The target is a chorismate-binding protein from Thermoprotei.

Target sequence: MIKCPVCGHEGNEGEFKLFKEPWKFRFYDVKRLECPKCHAIFNYYSGTSPKGRKSEFVIKVKPREVKRVKK

Starting nanobody, numbered sequentially along the chain: QLQLVESGGGLVQPGGSLRLSCEASGFTDNILYNGWYRQAPGKQRELVAFIDIGVLTEYADSVKGRFTISRDNAKNTVYLQMNSLRPEDTAIYYCAADRDGHYYEYLYWGKGTPVTVSS

Here is the predicted structure of the unmutated complex.
């Protein structure tokens, strides 16, 4: 279950729209997701630490990182 | 450029305490990993403790229970509280950081702050 950090909507990962290609940060797999309810963009981090502890978080994407590209 | 500056090292007696600070400046956006490493003369640099995204902390077995890593996000500063210090903790302590992004992993290093524990 992933919880939107803005509106609190909870759902399975497949309910969230993948915004761009996933990447890695340290031992985390990172996905940028769009909430299906409020359309907020956030990053979902999930991974296993060197000592074997599972860790997951979400981080809001700042507004300027989501702005439309204009010419 | 991201710069890391350590401070707080020095000479201390066994059983004493020190608090190291690591202040980040420059491109500090998306610093989501911070680590303290140390290197004693003739030895390889080793991880002492890390804190990621301010939530998950892990420690080397040799310092567990004596050292505490923490981060103040408002100040872009990471701390290492070192208690019950022993002579074997003598080393140069380095702060390290990693930024999340689209580029390959790149670990930034400070210049180090020496810590000597002796009678």
């Amino acid at each position: 279950m992933i919880k939107c950090p803005v509106c609190g909507h909870e759902g399975n990962e497949g309910e969230f729209k993948l915004f761009k290609e996933p990447w890695k940060f340290r031992f985390y797999d990172v996905k940028r997701l769009e909430c299906p309810k409020c359309h907020a963009i956030f990053n979902y981090y999930s991974g296993t630490s060197p000592k074997g502890r599972k860790s997951e978080f979400v981080i809001k994407v700042k507004p300027r990182e989501v702005k439309r590209v204009k010419k | 450029q991201l710069q890391l500056v350590e401070s707080g090292g020095g000479l201390v007696q066994p059983g004493g305490s020190l608090r190291l600070s690591c202040e980040a400046s420059g491109f500090t956006d998306n610093i989501l990993y911070n680590g303290w490493y140390r290197q004693a003369p003739g030895k390889q640099r080793e991880l002492v403790a890390f804190i990621d995204i301010g939530v998950l902390t892990e420690y080397a077995d040799s310092v567990k229970g004596r050292f505490t890593i923490s981060r103040d996000n408002a100040k872009n500063t990471v701390y290492l509280q070192m208690n019950s210090l022993r002579p074997e903790d003598t080393a140069i302590y380095y702060c390290a950081a990693d930024r999340d992004g689209h580029y390959y992993e790149y670990l930034y290093w400070g210049k180090g702050t020496p810590v000597t524990v002796s009678s």

All structures and effects on binding described here are computed predictions, not measurements.

What consequence does V55F/E58D have for the nanobody's binding to the target? Predicted binding becomes much weaker. Both swaps lie in CDR2, where V55 rests against target F57, and E58 hydrogen-bonds to target S49 and the backbone of target K51. The variant cannot be placed reliably on the target. Phenylalanine may be too bulky, or aspartate too short to reach glutamate's partners, but the two effects cannot be separated. The starting nanobody remains the reference, the best design so far and the one on which the next is built.

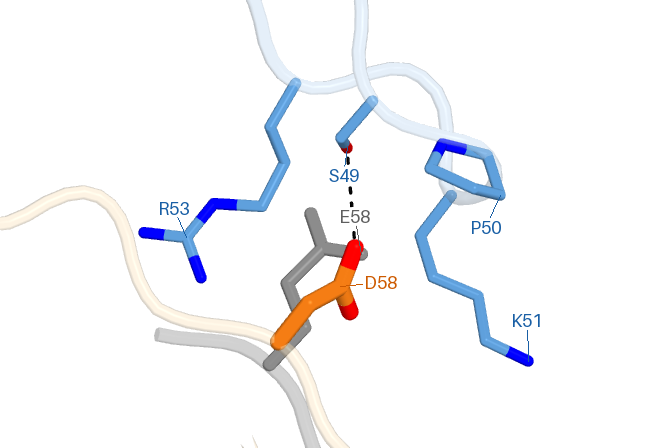
E58D beside target S49, P50, K51 and R53, with the old side chain in gray, the new one in orange and target residues in blue. Here and below, any dashes link polar atoms that lie close in one sampled model; some don't hold up in repeat predictions, and the text doesn't count them.

Is D52E/V55G expected to increase affinity? No, a decrease is expected. In the reference, CDR2 residue D52 lies against target Y28 and hydrogen-bonds to it, while V55 touches target F57. One swap lengthens the acid by a carbon, and the other removes a side chain altogether. Either could loosen the loop's fit, but no dependable complex emerges to show how, and neither swap is kept.

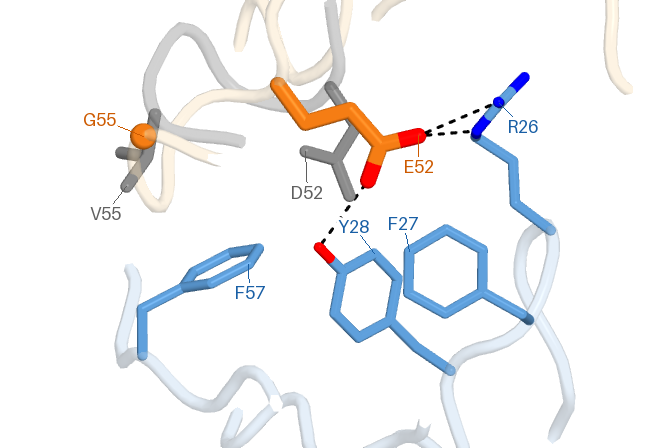
D52E/V55G with target R26, F27, Y28 and F57.

Following L56Q/R99V, how does the binder compare with the reference? It is predicted to bind far worse. Beforehand, L56 in CDR2 sits against target F27, and R99 in CDR3 only grazes target F25. Afterward, the binder's position is uncertain. Putting a polar amide where leucine meets an aromatic ring is a plausible cost, though the change in CDR3 could matter too.

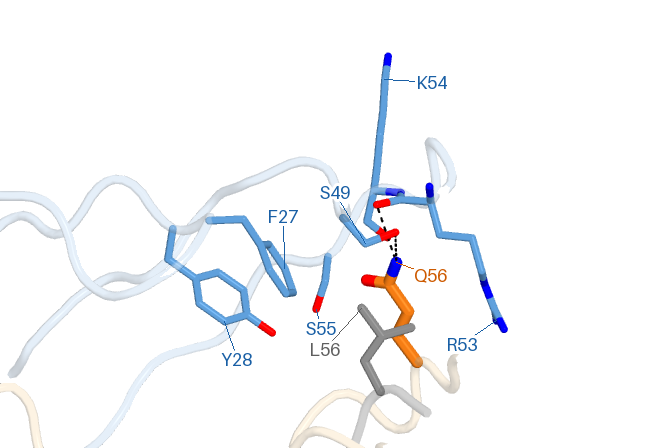
L56Q among target residues including F27, Y28, R53 and S55.

Suppose we swap in Y33W/F50H. Would that be an upgrade for binding? No, it is a predicted downgrade. Y33 in CDR1 leans on target F25 and R26, and F50 in CDR2 meets target F27 and P50. Both replacements are aromatic, but tryptophan is larger and histidine smaller and more polar, so keeping a ring may not be enough. With no trustworthy placement of the variant, that remains an inference.

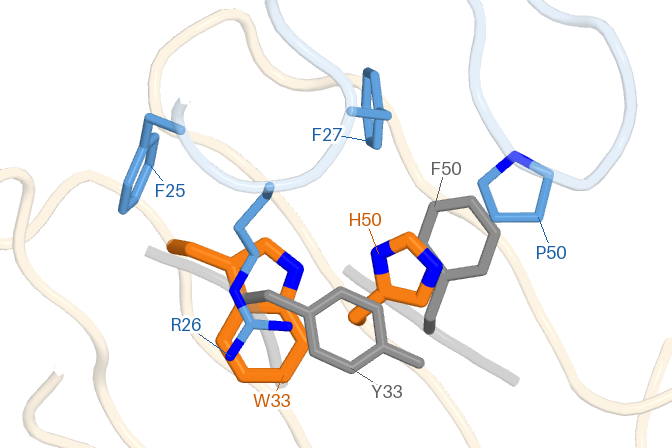
Y33W/F50H with target F25, R26, F27 and P50.

Is L107E deleterious to binding? No, it is predicted to be highly advantageous, and this design becomes the reference. L107 in CDR3 has no lasting contact with the target, and the glutamate only brushes target R26. Yet the whole binder shifts. Its N30 now meets target I59, its D52 hydrogen-bonds to target S55, and its L56 moves from target F27 to S55. Binder F50 leaves target P50, and binder H102 loses its hydrogen bond to target K20.

An acid may suit a target so rich in lysine and arginine, but one glancing contact hardly explains the size of the gain. The rearranged interface may contribute more.

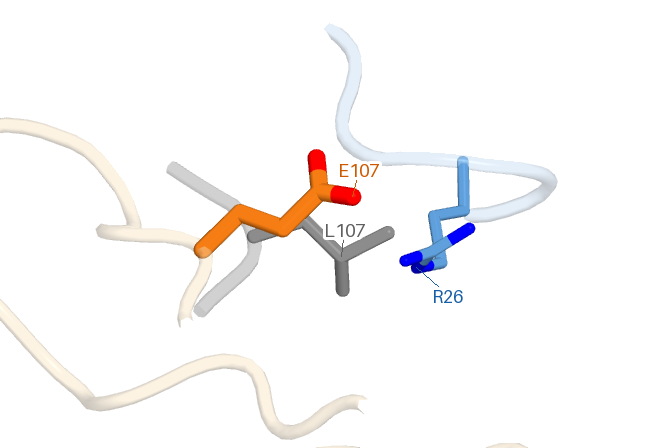
L107E near target R26, with the old binder laid onto the new pose.

What does Y103Q do to binding? Modelled binding becomes much weaker. In the reference, this CDR3 tyrosine lies against target R64, whereas the glutamine variant finds no convincing position on the target. A broad ring offers arginine a surface that a flexible amide does not, so the loss of that packing may be the cause.

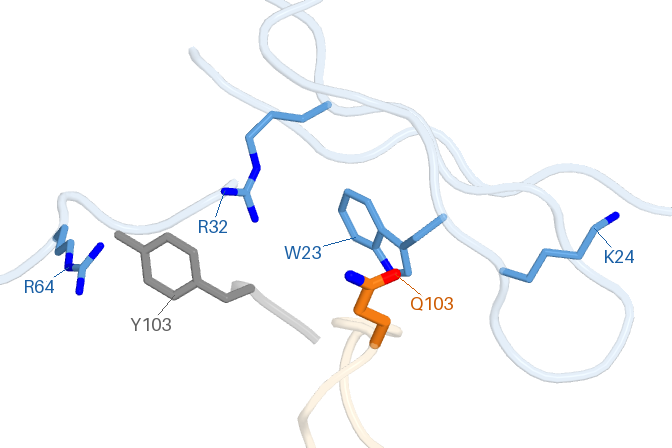
Y103Q with target W23, K24, R32 and R64, the variant laid onto the earlier design's pose.

Should we expect H102G/E105Y to raise affinity? Yes, an increase is expected, and both CDR3 swaps are carried forward. H102 touches target K62 and makes a backbone hydrogen bond to target R32. Glycine gives up the first contact, keeps the second and adds a backbone bond to target N43. E105 already lies against target F25 and Y45 and hydrogen-bonds to the latter. Tyrosine preserves all of this and adds both packing and a hydrogen bond with target W23.

Elsewhere, binder N30 bonds to the backbone of target K60, binder D100 bonds to target N43, and binder D52 reaches target F57, while binder Y33 leaves target F25. Tyrosine seems well matched to this aromatic patch, and glycine may let the loop settle, but neither can claim the gain alone.

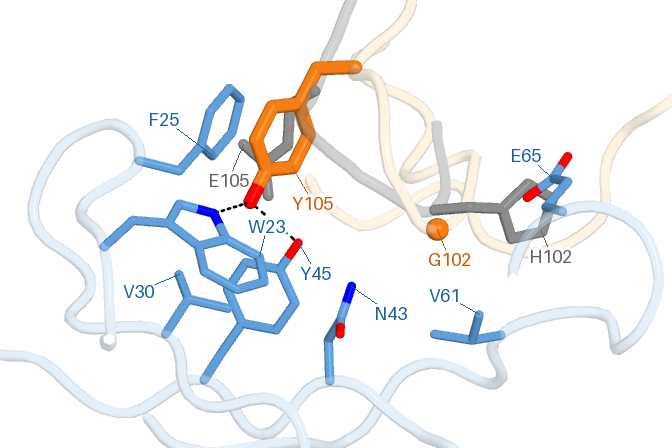
H102G/E105Y with target residues including W23, F25, N43 and Y45.

With I53Y/Y105I in place, how does binding compare with the reference? It is computed to be worse. At position 53 in CDR2, tyrosine contacts target F57 and I59, as isoleucine does. At 105, isoleucine touches target F25 and R26 but loses the packing and hydrogen bonds with target W23 and Y45. The binder shifts, making new contacts that include its Y103 with target W23, while its G102 loses the bond to target R32. The missing ring and hydroxyl at 105 are a likely cost, though extra bulk at 53 may share the blame.

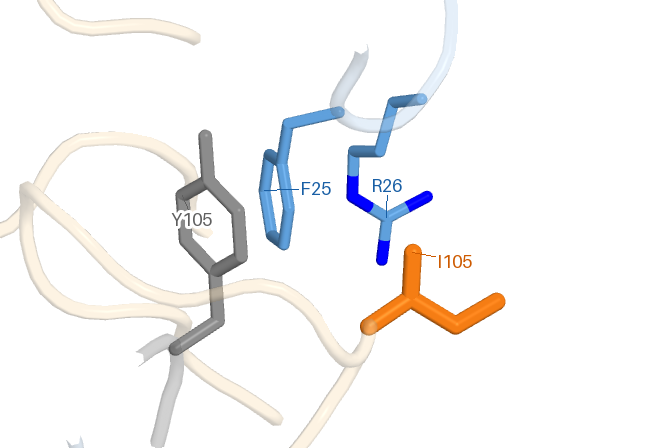
Y105I with target F25 and R26, the old binder laid onto the new pose.

Suppose the swaps are G101N/Y105R. Is that an upgrade? No, the prediction is a downgrade. In CDR3, G101 has no steady partner, and asparagine only skims target K62. Arginine at 105 keeps the contact with target F25 but none of tyrosine's interactions with target W23 and Y45. Binder N30 also loses its bond to target K60. A flexible cation seems a poor substitute for a ring here, though replacing the glycine could also strain the loop.

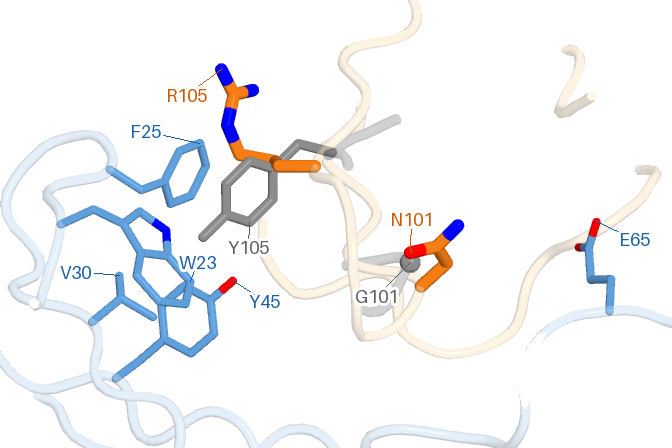
G101N/Y105R with target W23, F25, V30, Y45 and E65.

Does Y33Q/D100I harm binding? Yes, it is predicted to be severely deleterious. In CDR1, position 33 trades packing against target R26 for a hydrogen bond to target Y28. In CDR3, D100 hydrogen-bonds to target N43 and Y45, which an isoleucine side chain cannot do, and only its contact with target I59 survives. Binder E107 gains a salt bridge to target R26, while binder N30 loses its bond to target K60. Stripping polar groups of their partner at 100 could be costly, but that swap is not tested alone.

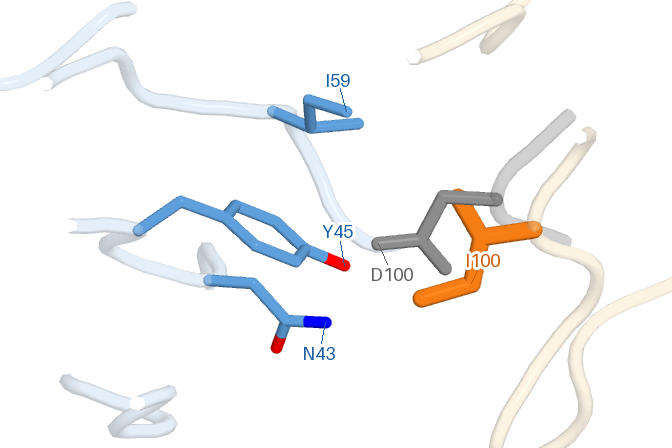
D100I with target N43, Y45 and I59.

What consequence does D98W/G102S have? Essentially none: predicted binding is about the same, and the reference stands. In CDR3, tryptophan replaces D98's salt bridge to target R26 with packing against that residue, and still touches target F25. Serine at 102 keeps the backbone bond to target R32 and loses the one to N43, while gaining contact with target V61 and a bond to the backbone of target K62. Binder Y33 also hydrogen-bonds to target R26. The swaps may each be harmless, or their effects may cancel.

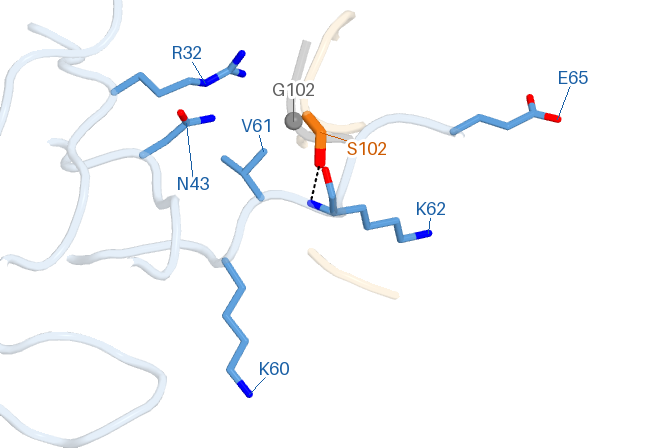
G102S with target residues including R32, N43, V61 and K62.

Is D98Y by itself expected to increase affinity? No, a large decrease is expected. Tyrosine lies against target F25 and R26 and hydrogen-bonds to the arginine, but it cannot supply aspartate's salt bridge. That suggests the charge matters. Remember, though, that tryptophan also removes it, with little net effect alongside G102S. Either the serine compensates or tryptophan fits in a way tyrosine does not, and the contacts leave this open.

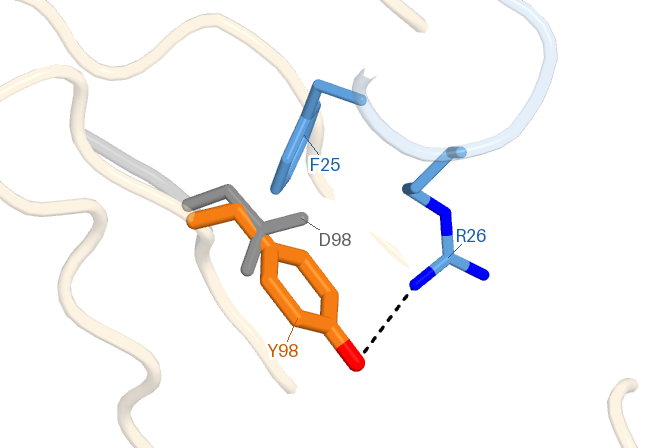
D98Y with target F25 and R26.

Following L32R, how does the binder stand against the reference? It is modelled as binding far worse. L32 in CDR1 nestles among target F25, Y45 and F57, and with arginine there the complex has no reliable arrangement. The likely reason is that a cluster of aromatic rings accommodates a compact hydrocarbon much more readily than a long, charged side chain that needs water or polar partners.

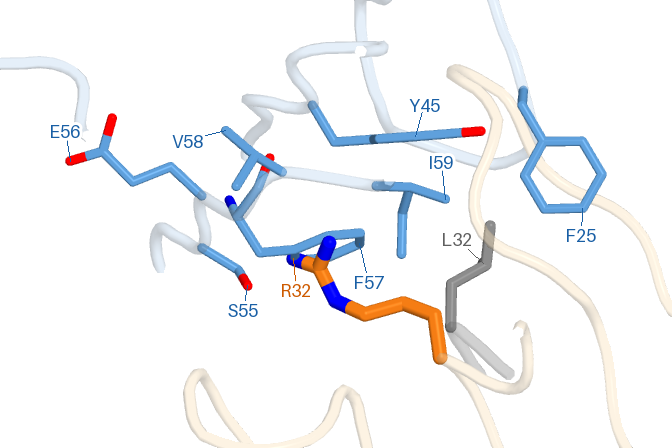
L32R with target residues including F25, Y45, F57 and I59, the variant laid onto the earlier design's pose.

Suppose we introduce V55G/Y103L. Would binding improve? Yes, this is a predicted upgrade, and both swaps enter the reference. By now V55 in CDR2 has no persistent contact with the target, and neither does glycine. In CDR3, Y103 lies against target R32 and V61, whereas leucine meets target E65 and K67, perhaps along the hydrocarbon parts of their side chains.

Set beside Y103Q, this suggests that 103 needs a hydrophobic surface more than a ring, although the two are tested in different backgrounds and glycine may contribute here. Notice also that V55G has now appeared in both a losing and a winning pair, so a pair's result is no verdict on each member.

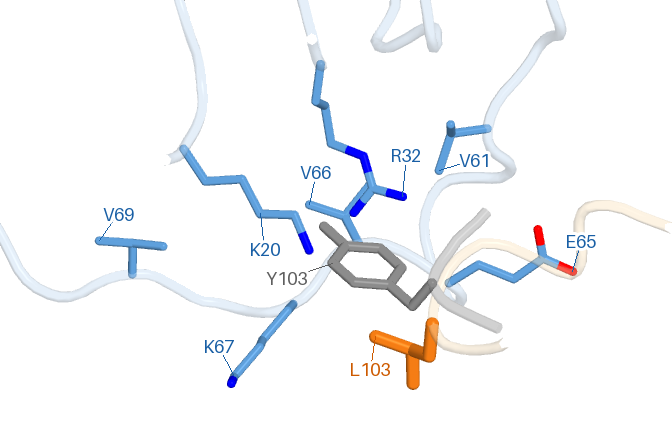
Y103L with target residues including R32, V61, E65 and K67.

Is I53V deleterious to binding? No, it is computed to be about neutral, and the reference keeps its isoleucine. Valine is a carbon smaller but still reaches target F57 from CDR2. Elsewhere, binder L103 loses touch with target E65. Either branched hydrophobic side chain appears adequate at 53.

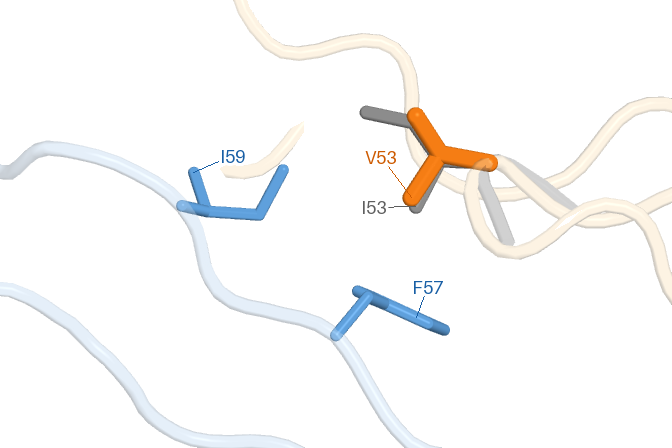
I53V with target F57 and I59.

What happens to binding with D100Y/Y105D? It is predicted to weaken. Tyrosine at 100 touches target I59 and V61 and makes a backbone bond to target Y45, but loses aspartate's bond to target N43. Aspartate at 105 scarcely reaches target F25 and lets go of target W23 and Y45. Binder E107 gains a salt bridge to target R26, while binder D52, G102 and L103 each lose contact of some kind. CDR3 has the same composition as before, so where the ring and the acid sit seems to be what counts.

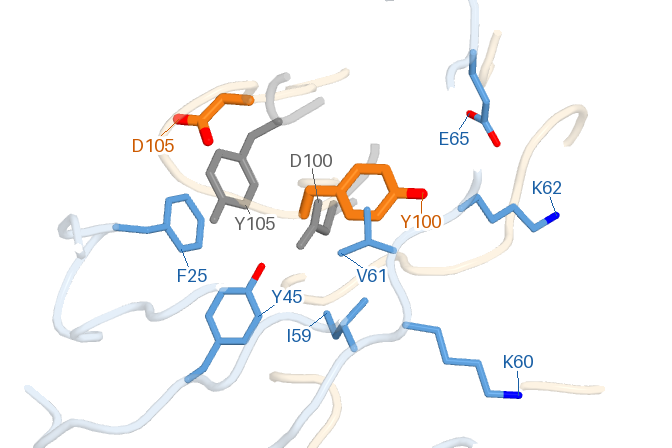
D100Y/Y105D with target residues including F25, Y45, I59 and V61.

Is D52L/Y105E expected to increase affinity? No, a steep drop is expected. Leucine at 52 lies against target F27 and Y28 but cannot make aspartate's hydrogen bonds to target Y28 and S55. Glutamate at 105 retains the bonds to target W23 and Y45, though it no longer packs against the latter. Binder F50 regains target P50, while binder N30, L56 and L103 lose interactions. Since much survives at 105, the lost polar bonds in CDR2 are a reasonable suspect, but the pair does not isolate them.

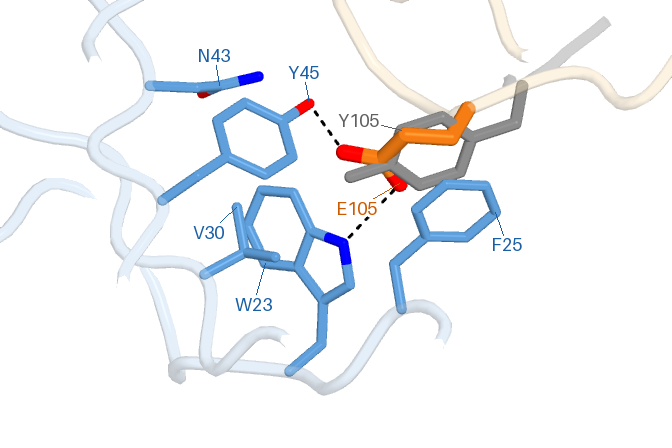
Y105E with target W23, F25, V30, N43 and Y45.

The best design overall carries V55G/H102G/Y103L/E105Y/L107E. Its interface is modelled with confidence, and it is predicted to bind far better than the starting nanobody.

Final sequence: QLQLVESGGGLVQPGGSLRLSCEASGFTDNILYNGWYRQAPGKQRELVAFIDIGGLTEYADSVKGRFTISRDNAKNTVYLQMNSLRPEDTAIYYCAADRDGGLYYYEYWGKGTPVTVSS

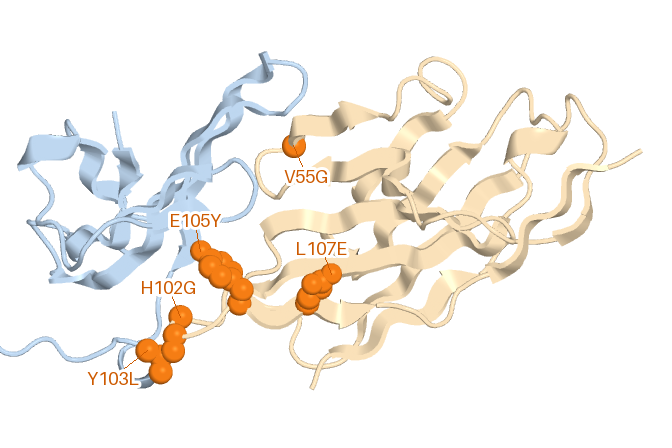
The whole final complex, with the target in pale blue, the binder in pale orange and the side chains that differ from the start as orange spheres.

So what does this target want from a binder? The predictions favor hydrophobic cover for the surface formed by target W23, F25, Y45, F57 and I59. The binder supplies it with leucine at 32, isoleucine or valine at 53, and a tyrosine at 105 that both packs and hydrogen-bonds.

Around that surface, they favor well-placed acids on the binder: D52 for target Y28 and S55, E58 for target S49 and the K51 backbone, D98 for target R26, and D100 for target N43 and Y45. Glutamate is strongly preferred to leucine at binder position 107, despite making little direct contact. Glycine at 102 and leucine at 103 also belong to favored designs, although their support, like that for 52, 58, 100 and 105, comes from paired swaps.

The predictions argue most directly against arginine at binder position 32, tyrosine at 98 and glutamine at 103. Less directly, they discourage altering the acids at 52, 58 and 100 or giving up the tyrosine at 105, even when new contacts appear in exchange.